# Mutations in a minibinder against a Patescibacteria nuclease-like domain

The binder covers a surface formed by a helix, a strand and nearby loops of a Phage-Barnase-EndoU-ColicinE5/D-RelE like nuclease 3 domain-containing protein from the Patescibacteria group. The structures and binding effects described here may be plausible, but all are computed and none is measured.

Target: MQDISNYQIIRKNAYNFYRKIGRIRCPALNNEFVHFNAEGFNHLIYKRKRSERNKNDQIMKFKLLPKAKHIIEISTTYQEYDESLTEIDRKKFKKKVRETVIVNYWGFIAIIKNYRVKVIIRQIGNGQKHFWSVMPAWAISQYRDIKLISKAKGDLIED

Starting binder (76 residues): MSEEEKVKKLIEKYKDIFLEEAKKFKEKKGKNTFGAIESDDGDIIGLYFRLDKEGNVYLIFRFRDKSKKPYILKIL

The predicted pose of the binder on its target:
Amino acid sequence: MQDISNYQIIRKNAYNFYRKIGRIRCPALNNEFVHFNAEGFNHLIYKRKRSERNKNDQIMKFKLLPKAKHIIEISTTYQEYDESLTEIDRKKFKKKVRETVIVNYWGFIAIIKNYRVKVIIRQIGNGQKHFWSVMPAWAISQYRDIKLISKAKGDLIED
Amino acid sequence: MSEEEKVKKLIEKYKDIFLEEAKKFKEKKGKNTFGAIESDDGDIIGLYFRLDKEGNVYLIFRFRDKSKKPYILKIL
């Protein structure tokens, strides 16, 4: 009961914070707007369509949201870029037409206390750029710069 | 705490990391491996490296308060 209660409160607060952001400009992406839309928030909870993330992973992402906002709005560089192809159904005149579009992902790395944090922005085709994810990527130790402290796998699509 | 004081504390705390990243940046001809850092008070400060024609590497700190001038450090 305590874990479920704490999770729901944390999630509710994260959602309220998230929707109030709306959109912010990102210098590294030609000062374009990055939108905090419903898909981005849902991706903090679910990996693939119906695969819910571990609750501890979700809480970690929720707590990082305020930092993710600030990382996006101050960054003049991005550190990772990936693209994929996907097919979408478009309604054209009389019928559905399946189109192939490029999906772009940008990864932003920041140093937060003892670890690196990654923030991901996504764009489908010529659509709006939007927040996609935030996670701790790896720890910075006194002796080594290794060891992921989260389930970040270096896959901008799944992270 | 002033923005300058925040940056001086970051430099002292992360000096070895900044130096190693500056060397990597110089060797990789302009690749940045990170672009922001949290100060002790929880603020998020932007940073990036620049390389000049003479091979000097500068670390530049940017603040969310646009009225504040960037802090520029020659690190290599």
């Amino acid at each position: 009961m305590q874990d479920i209660s704490n999770y729901q409160i944390i999630r509710k607060n994260a959602y309220n914070f998230y929707r109030k952001i709306g959109r912010i400009r990102c210098p590294a992406l030609n000062n374009e707007f990055v939108h905090f839309n419903a898909e981005g928030f849902n991706h903090l909870i679910y990996k693939r369509k119906r695969s819910e993330r571990n609750k501890n992973d979700q809480i970690m992402k929720f707590k990082l949201l305020p930092k993710a906002k600030h990382i996006i709005e101050i960054s003049t560089t991005y550190q990772e870029y990936d693209e994929s192809l996907t097919e979408i159904d478009r309604k054209k005149f009389k019928k559905k037409v399946r189109e192939t579009v490029i999906v772009n992902y940008w990864g932003f790395i920041a140093i937060i206390k003892n670890y690196r944090v990654k923030v991901i922005i996504r764009q489908i085709g010529n659509g709006q750029k939007h927040f996609w994810s935030v996670m701790p990527a790896w720890a910075i130790s006194q002796y080594r710069d290794i060891k992921l402290i989260s389930k970040a796998k270096g896959d901008l699509i799944e992270d | 705490m002033s923005e300058e004081e925040k940056v001086k504390k970051l430099i002292e705390k992360y000096k070895d990391i900044f130096l190693e990243e500056a060397k990597k940046f110089k060797e990789k001809k302009g690749k940045n491996t990170f672009g922001a850092i949290e100060s002790d008070d929880g603020d998020i400060i932007g940073l990036y490296f620049r390389l000049d024609k003479e091979g000097n590497v500068y670390l530049i700190f940017r603040f969310r308060d646009k009225s504040k001038k960037p802090y520029i450090l020659k690190i290599l």

Binder residues 35 to 38 pair with the target strand at I109 and I111, flanked by binder Y14 and F34. Binder I44, R62 and R64 face the target helix bearing H70, I71 and I74. Each mutant is made from and compared with the incumbent, the best design so far.

## F34A and E38R

With F34A and E38R, predicted affinity is much lower, and no reliable pose emerges. Loop residue F34 normally packs against target I109 and I111, while E38, in the first strand, forms a salt bridge with target K67. Alanine removes hydrophobic surface and arginine reverses the charge, so either could be responsible.

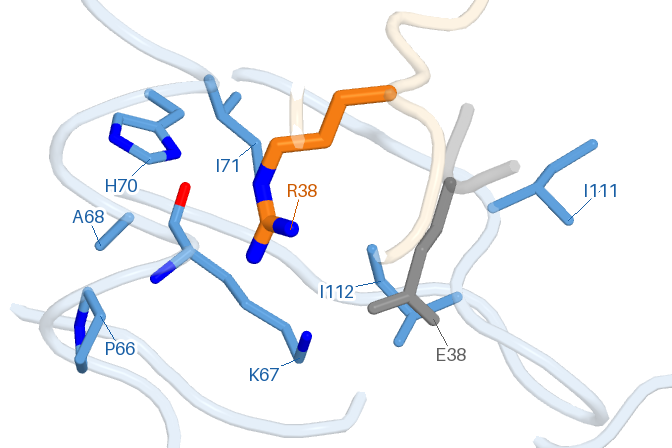
E38R laid onto the earlier pose near target K67, I111 and I112, with the old side chain gray, the new one orange and target residues blue. Only one of the repeated predictions is pictured each time, with dashes for its possible hydrogen bonds; the text goes by what most predictions agree on, which may be fewer bonds.

## A36M

A36M alone gives a much lower predicted affinity and no dependable pose. A36 touches target A110 and shares a backbone hydrogen bond with target I111. Methionine probably needs more room than the paired strands allow.

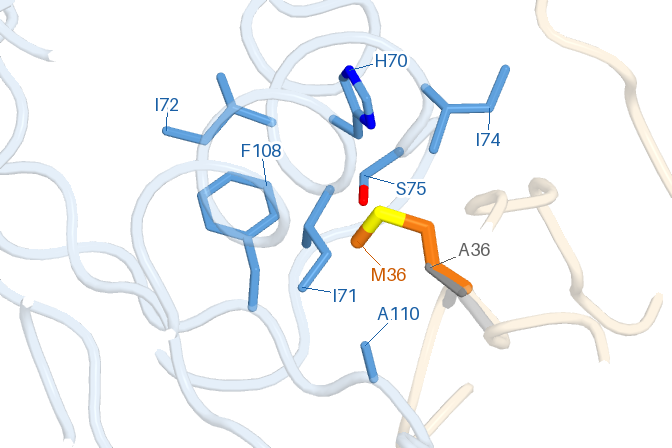
A36M laid onto the earlier pose near target I71, I74 and A110.

## A36L and R64K

Predicted affinity is far lower for A36L with R64K. L36 keeps the backbone bond and reaches target I74, but the loop lysine loses the hydrogen bond that R64 makes to target H70. Binder Y14 also exchanges its bond to the target K113 backbone for one to N114. Crowding at 36 is plausible, though not isolated here.

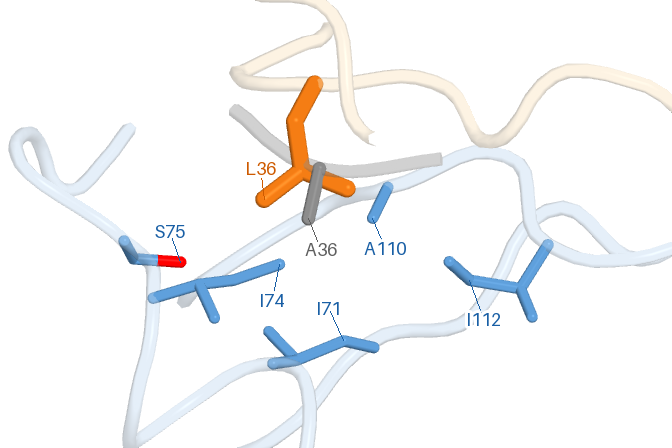
A36L beside target I74 and A110.

## I44L

I44L lowers predicted affinity. Both side chains, on the second strand, rest against target H70 and I71, so the contacts offer no explanation. Isoleucine's β-branched shape may suit the strand better.

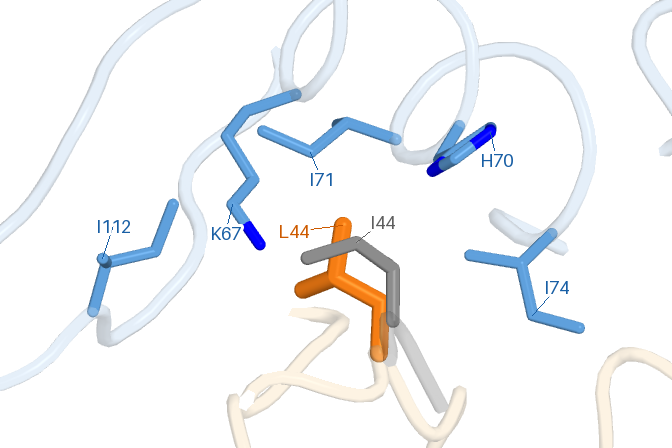
I44L beside target H70 and I71.

## F34L

Predicted affinity is higher with F34L, which becomes the incumbent. Leucine retains target I109 and I111 and adds A110, which binder A36 ceases to pack against. The backbone of binder G42 gains a hydrogen bond to target K67. A smaller aliphatic group may seat better on this hydrophobic strand than a rigid ring.

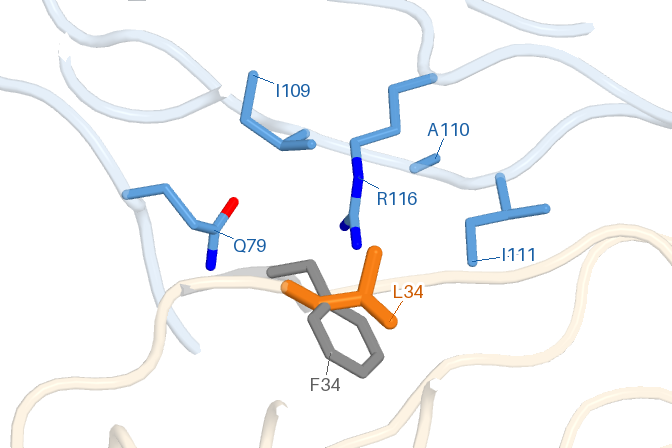
F34L beside target I109, A110 and I111.

## K31Y and E38Y

Combining K31Y and E38Y leaves predicted affinity much lower and the pose unresolved. Loop residue K31 only grazes target Q79, whereas E38 pairs with target K67. Losing that salt bridge is the likelier cause, although the mutations are not separated.

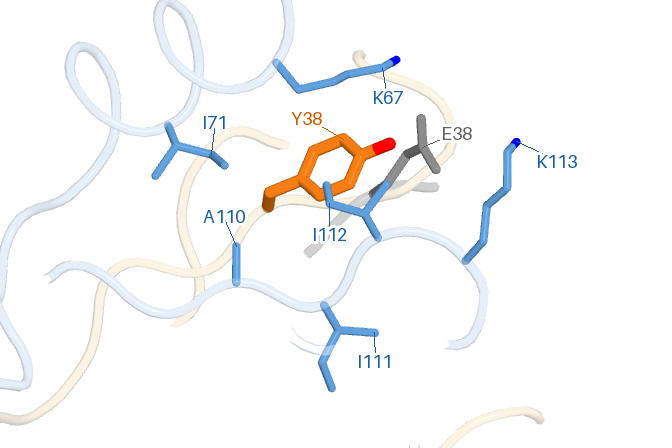
E38Y laid onto the earlier pose near target K67, I112 and K113.

## N32P

For N32P, predicted affinity is far lower. Asparagine packs against target T77, but proline merely brushes Y78 and Q79. Binder E38 and G42 also lose their bonds to target K67, suggesting that a constrained loop disturbs distant parts of the interface.

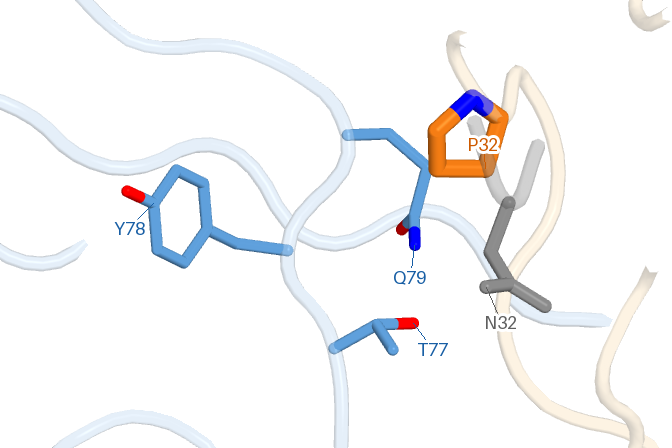
N32P near target T77, Y78 and Q79.

## E21D and I44V

E21D with I44V gives higher predicted affinity, and both are carried forward. In the first helix, D21 preserves the salt bridge to target R116. V44 stays on target H70 and I71 but no longer packs against K67. Binder D16 and I17 gain contact with target Y143, and binder Y14 with Q142. Shorter side chains may let the helix settle closer, but neither mutation can be credited alone.

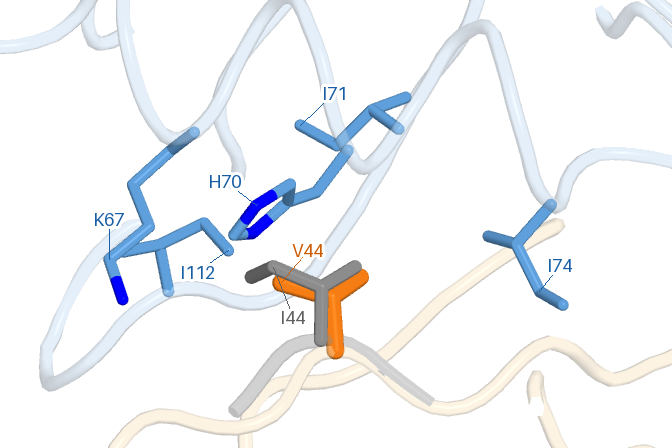
I44V near target K67, H70 and I71.

## D16M and L34Y

The D16M and L34Y mutant has a much lower predicted affinity. M16, in the first helix, leaves target Y143. Y34 keeps target I109 and I111 but trades A110 for R116, and binder N32 loses target T77. A poorly fitting ring would agree with the F34L result, though methionine may contribute.

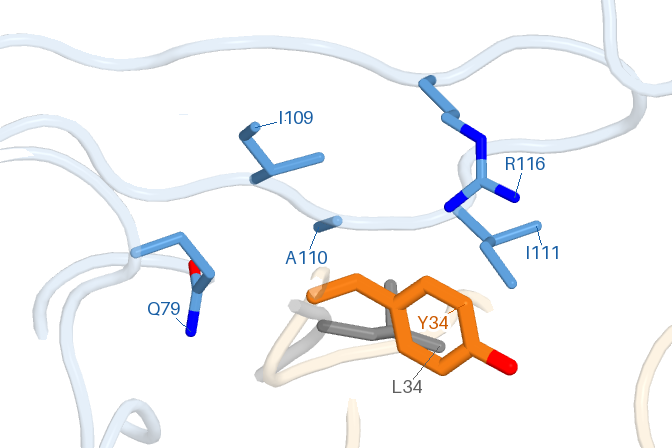
L34Y among target I109, A110, I111 and R116.

## G42K and R64K

Predicted affinity is much lower with G42K and R64K, and no credible pose is found. G42 bonds through its backbone to target K67, while R64 by now only skims target H70 and I74. Lysine at 42 may add unwelcome bulk and positive charge, but R64K could share the cost.

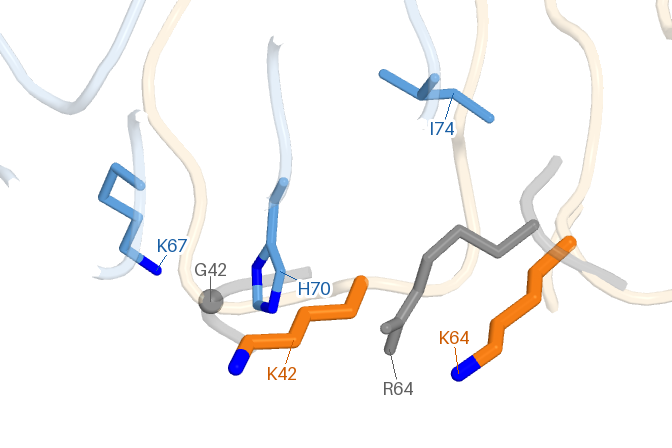
R64K and G42K laid onto the earlier pose near target K67, H70 and I74.

## I17V and I37V

I17V with I37V leaves predicted affinity about the same, and the incumbent stays. V17 gives up packing against target Y143 and R144, while V37, in the first strand, still meets target I111. Slightly smaller hydrophobic residues appear tolerable here.

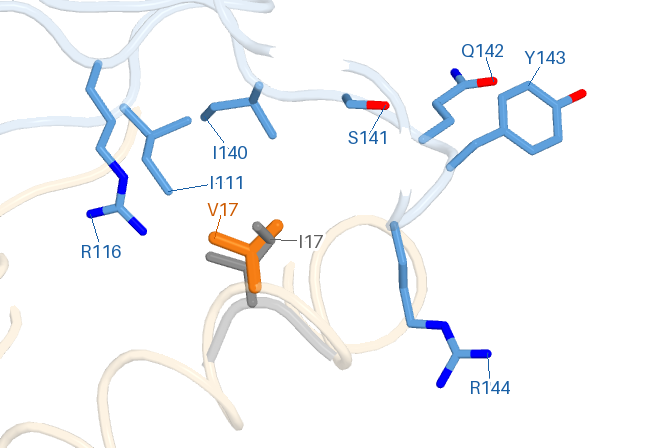
I17V near target I140, Y143 and R144.

## D16E and G46N

D16E and G46N together barely alter predicted affinity and are not retained. E16 loses target Y143. On the second strand, N46 packs against target I74 and hydrogen-bonds to T76, where glycine made little contact. Gain and loss may cancel, or both may be minor.

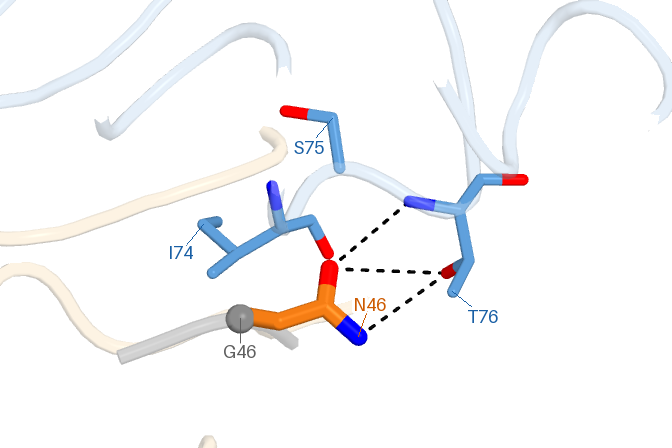
G46N beside target I74 and T76.

## T33I

Predicted affinity is essentially unchanged by T33I, which is not kept. Both loop residues only graze target Q79 and I109, so the added hydrophobic surface probably finds little to bury against.

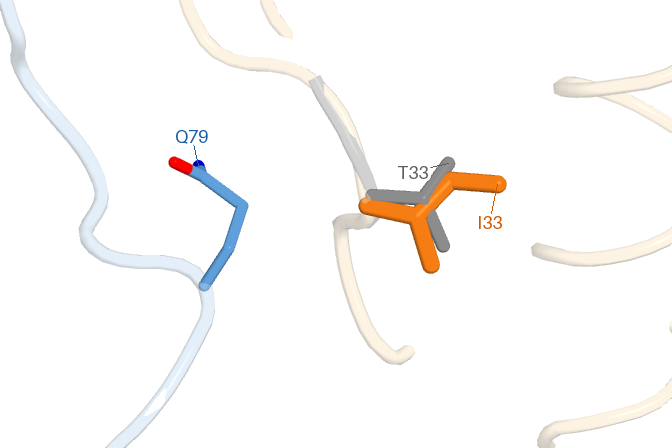
T33I near target Q79.

## A36L and R62K

A36L paired with R62K makes predicted affinity far lower. L36 again reaches target I74 and A110, while lysine loses the faint contacts of third-strand R62 with target I74 and T76. The pose shifts, and binder Y14 loses its bond to the target K113 backbone. This repeats the earlier A36L pattern and points toward crowding.

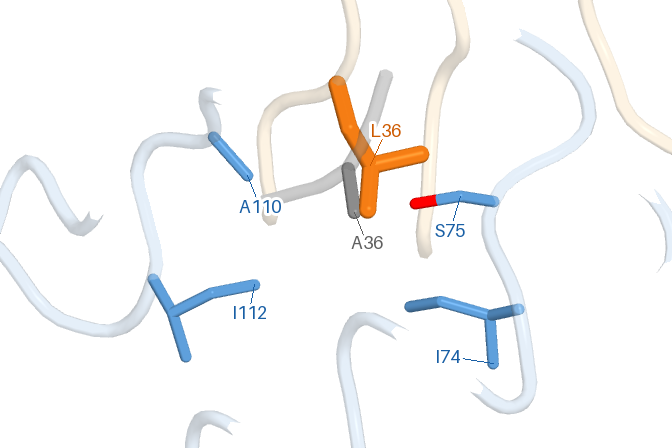
A36L near target I74, S75 and A110.

## A36Q

Predicted affinity is much lower for A36Q. Glutamine gains a hydrogen bond to target S75, but the pose moves: binder Y14 leaves target K113 and Q142, and binder D16 leaves target Y143. Polar and nonpolar replacements fare alike, suggesting that size is the limit.

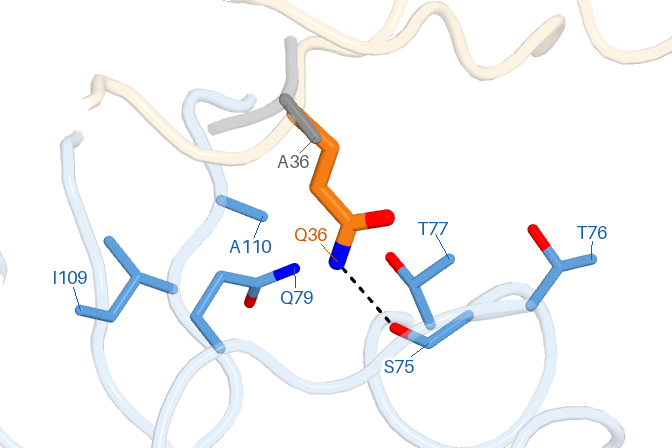
A36Q near target S75 and A110, with the old binder laid onto the new pose.

## K13E and R62Y

With K13E and R62Y, predicted affinity stays level, and neither is adopted. E13, in the first helix, loses a marginal contact with target Q142. Y62 packs against and hydrogen-bonds to target I74 and T76. Such peripheral bonds may only replace bonds to water.

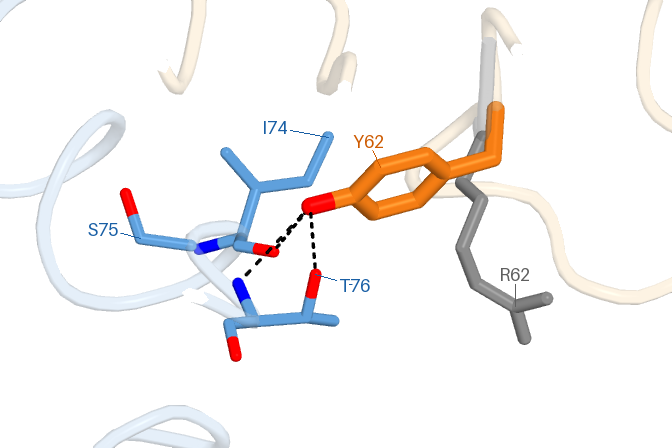
R62Y beside target I74 and T76.

## Y48F

Y48F makes no appreciable difference to predicted affinity, so the incumbent stands. Either ring on the second strand scarcely reaches target T76 and T77, and the hydroxyl appears dispensable.

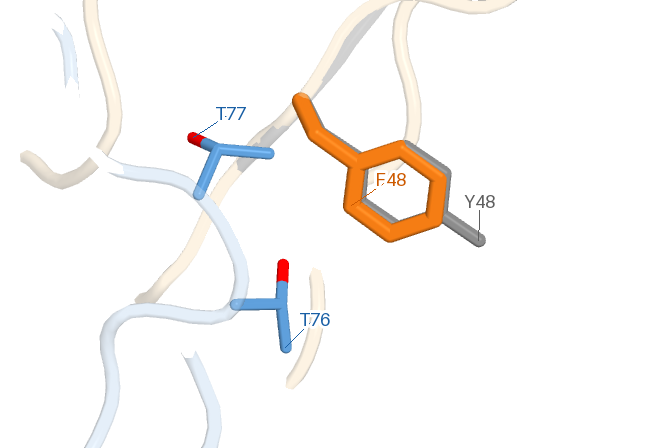
Y48F near target T76 and T77.

## The final design

The best design carries E21D, F34L and I44V. Its predicted affinity is much higher than that of the starting binder, and its interface is modelled with confidence.

Final binder: MSEEEKVKKLIEKYKDIFLEDAKKFKEKKGKNTLGAIESDDGDVIGLYFRLDKEGNVYLIFRFRDKSKKPYILKIL

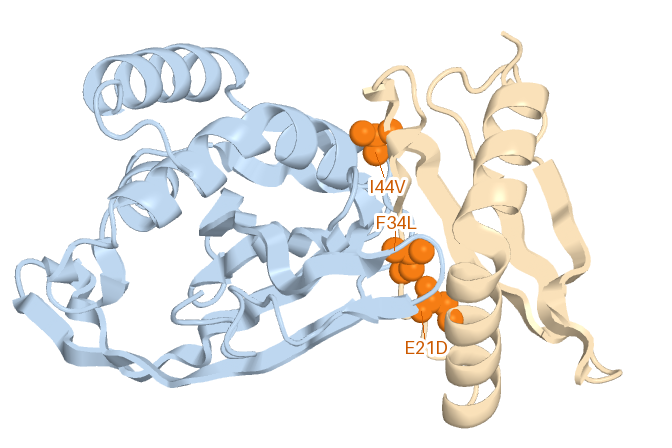
The final complex, with the target pale blue, the binder pale orange and the side chains changed by E21D, F34L and I44V as orange spheres.

## What the target wants from a binder

The predictions favor close backbone pairing with target I109 and I111, with alanine at binder position 36 and leucine, in preference to an aromatic ring, at 34. A β-branched residue at 44 suits target H70 and I71. Binder Y14 spans target I111, I140 and Q142 and bonds to the K113 backbone, though it is never mutated.

Acidic residues complement the basic surface: binder D21 meets target R116, and binder E38 meets target K67 and K113. Keeping E38 and G42 looks prudent, although their replacements appear only in double mutants.

The predictions disfavor larger residues at binder position 36, proline at 32 and leucine at 44. Conservative changes at 17, 37 and 48, or isoleucine at 33, make little difference, and mutants with extra hydrogen bonds to target T76 bring no net predicted gain.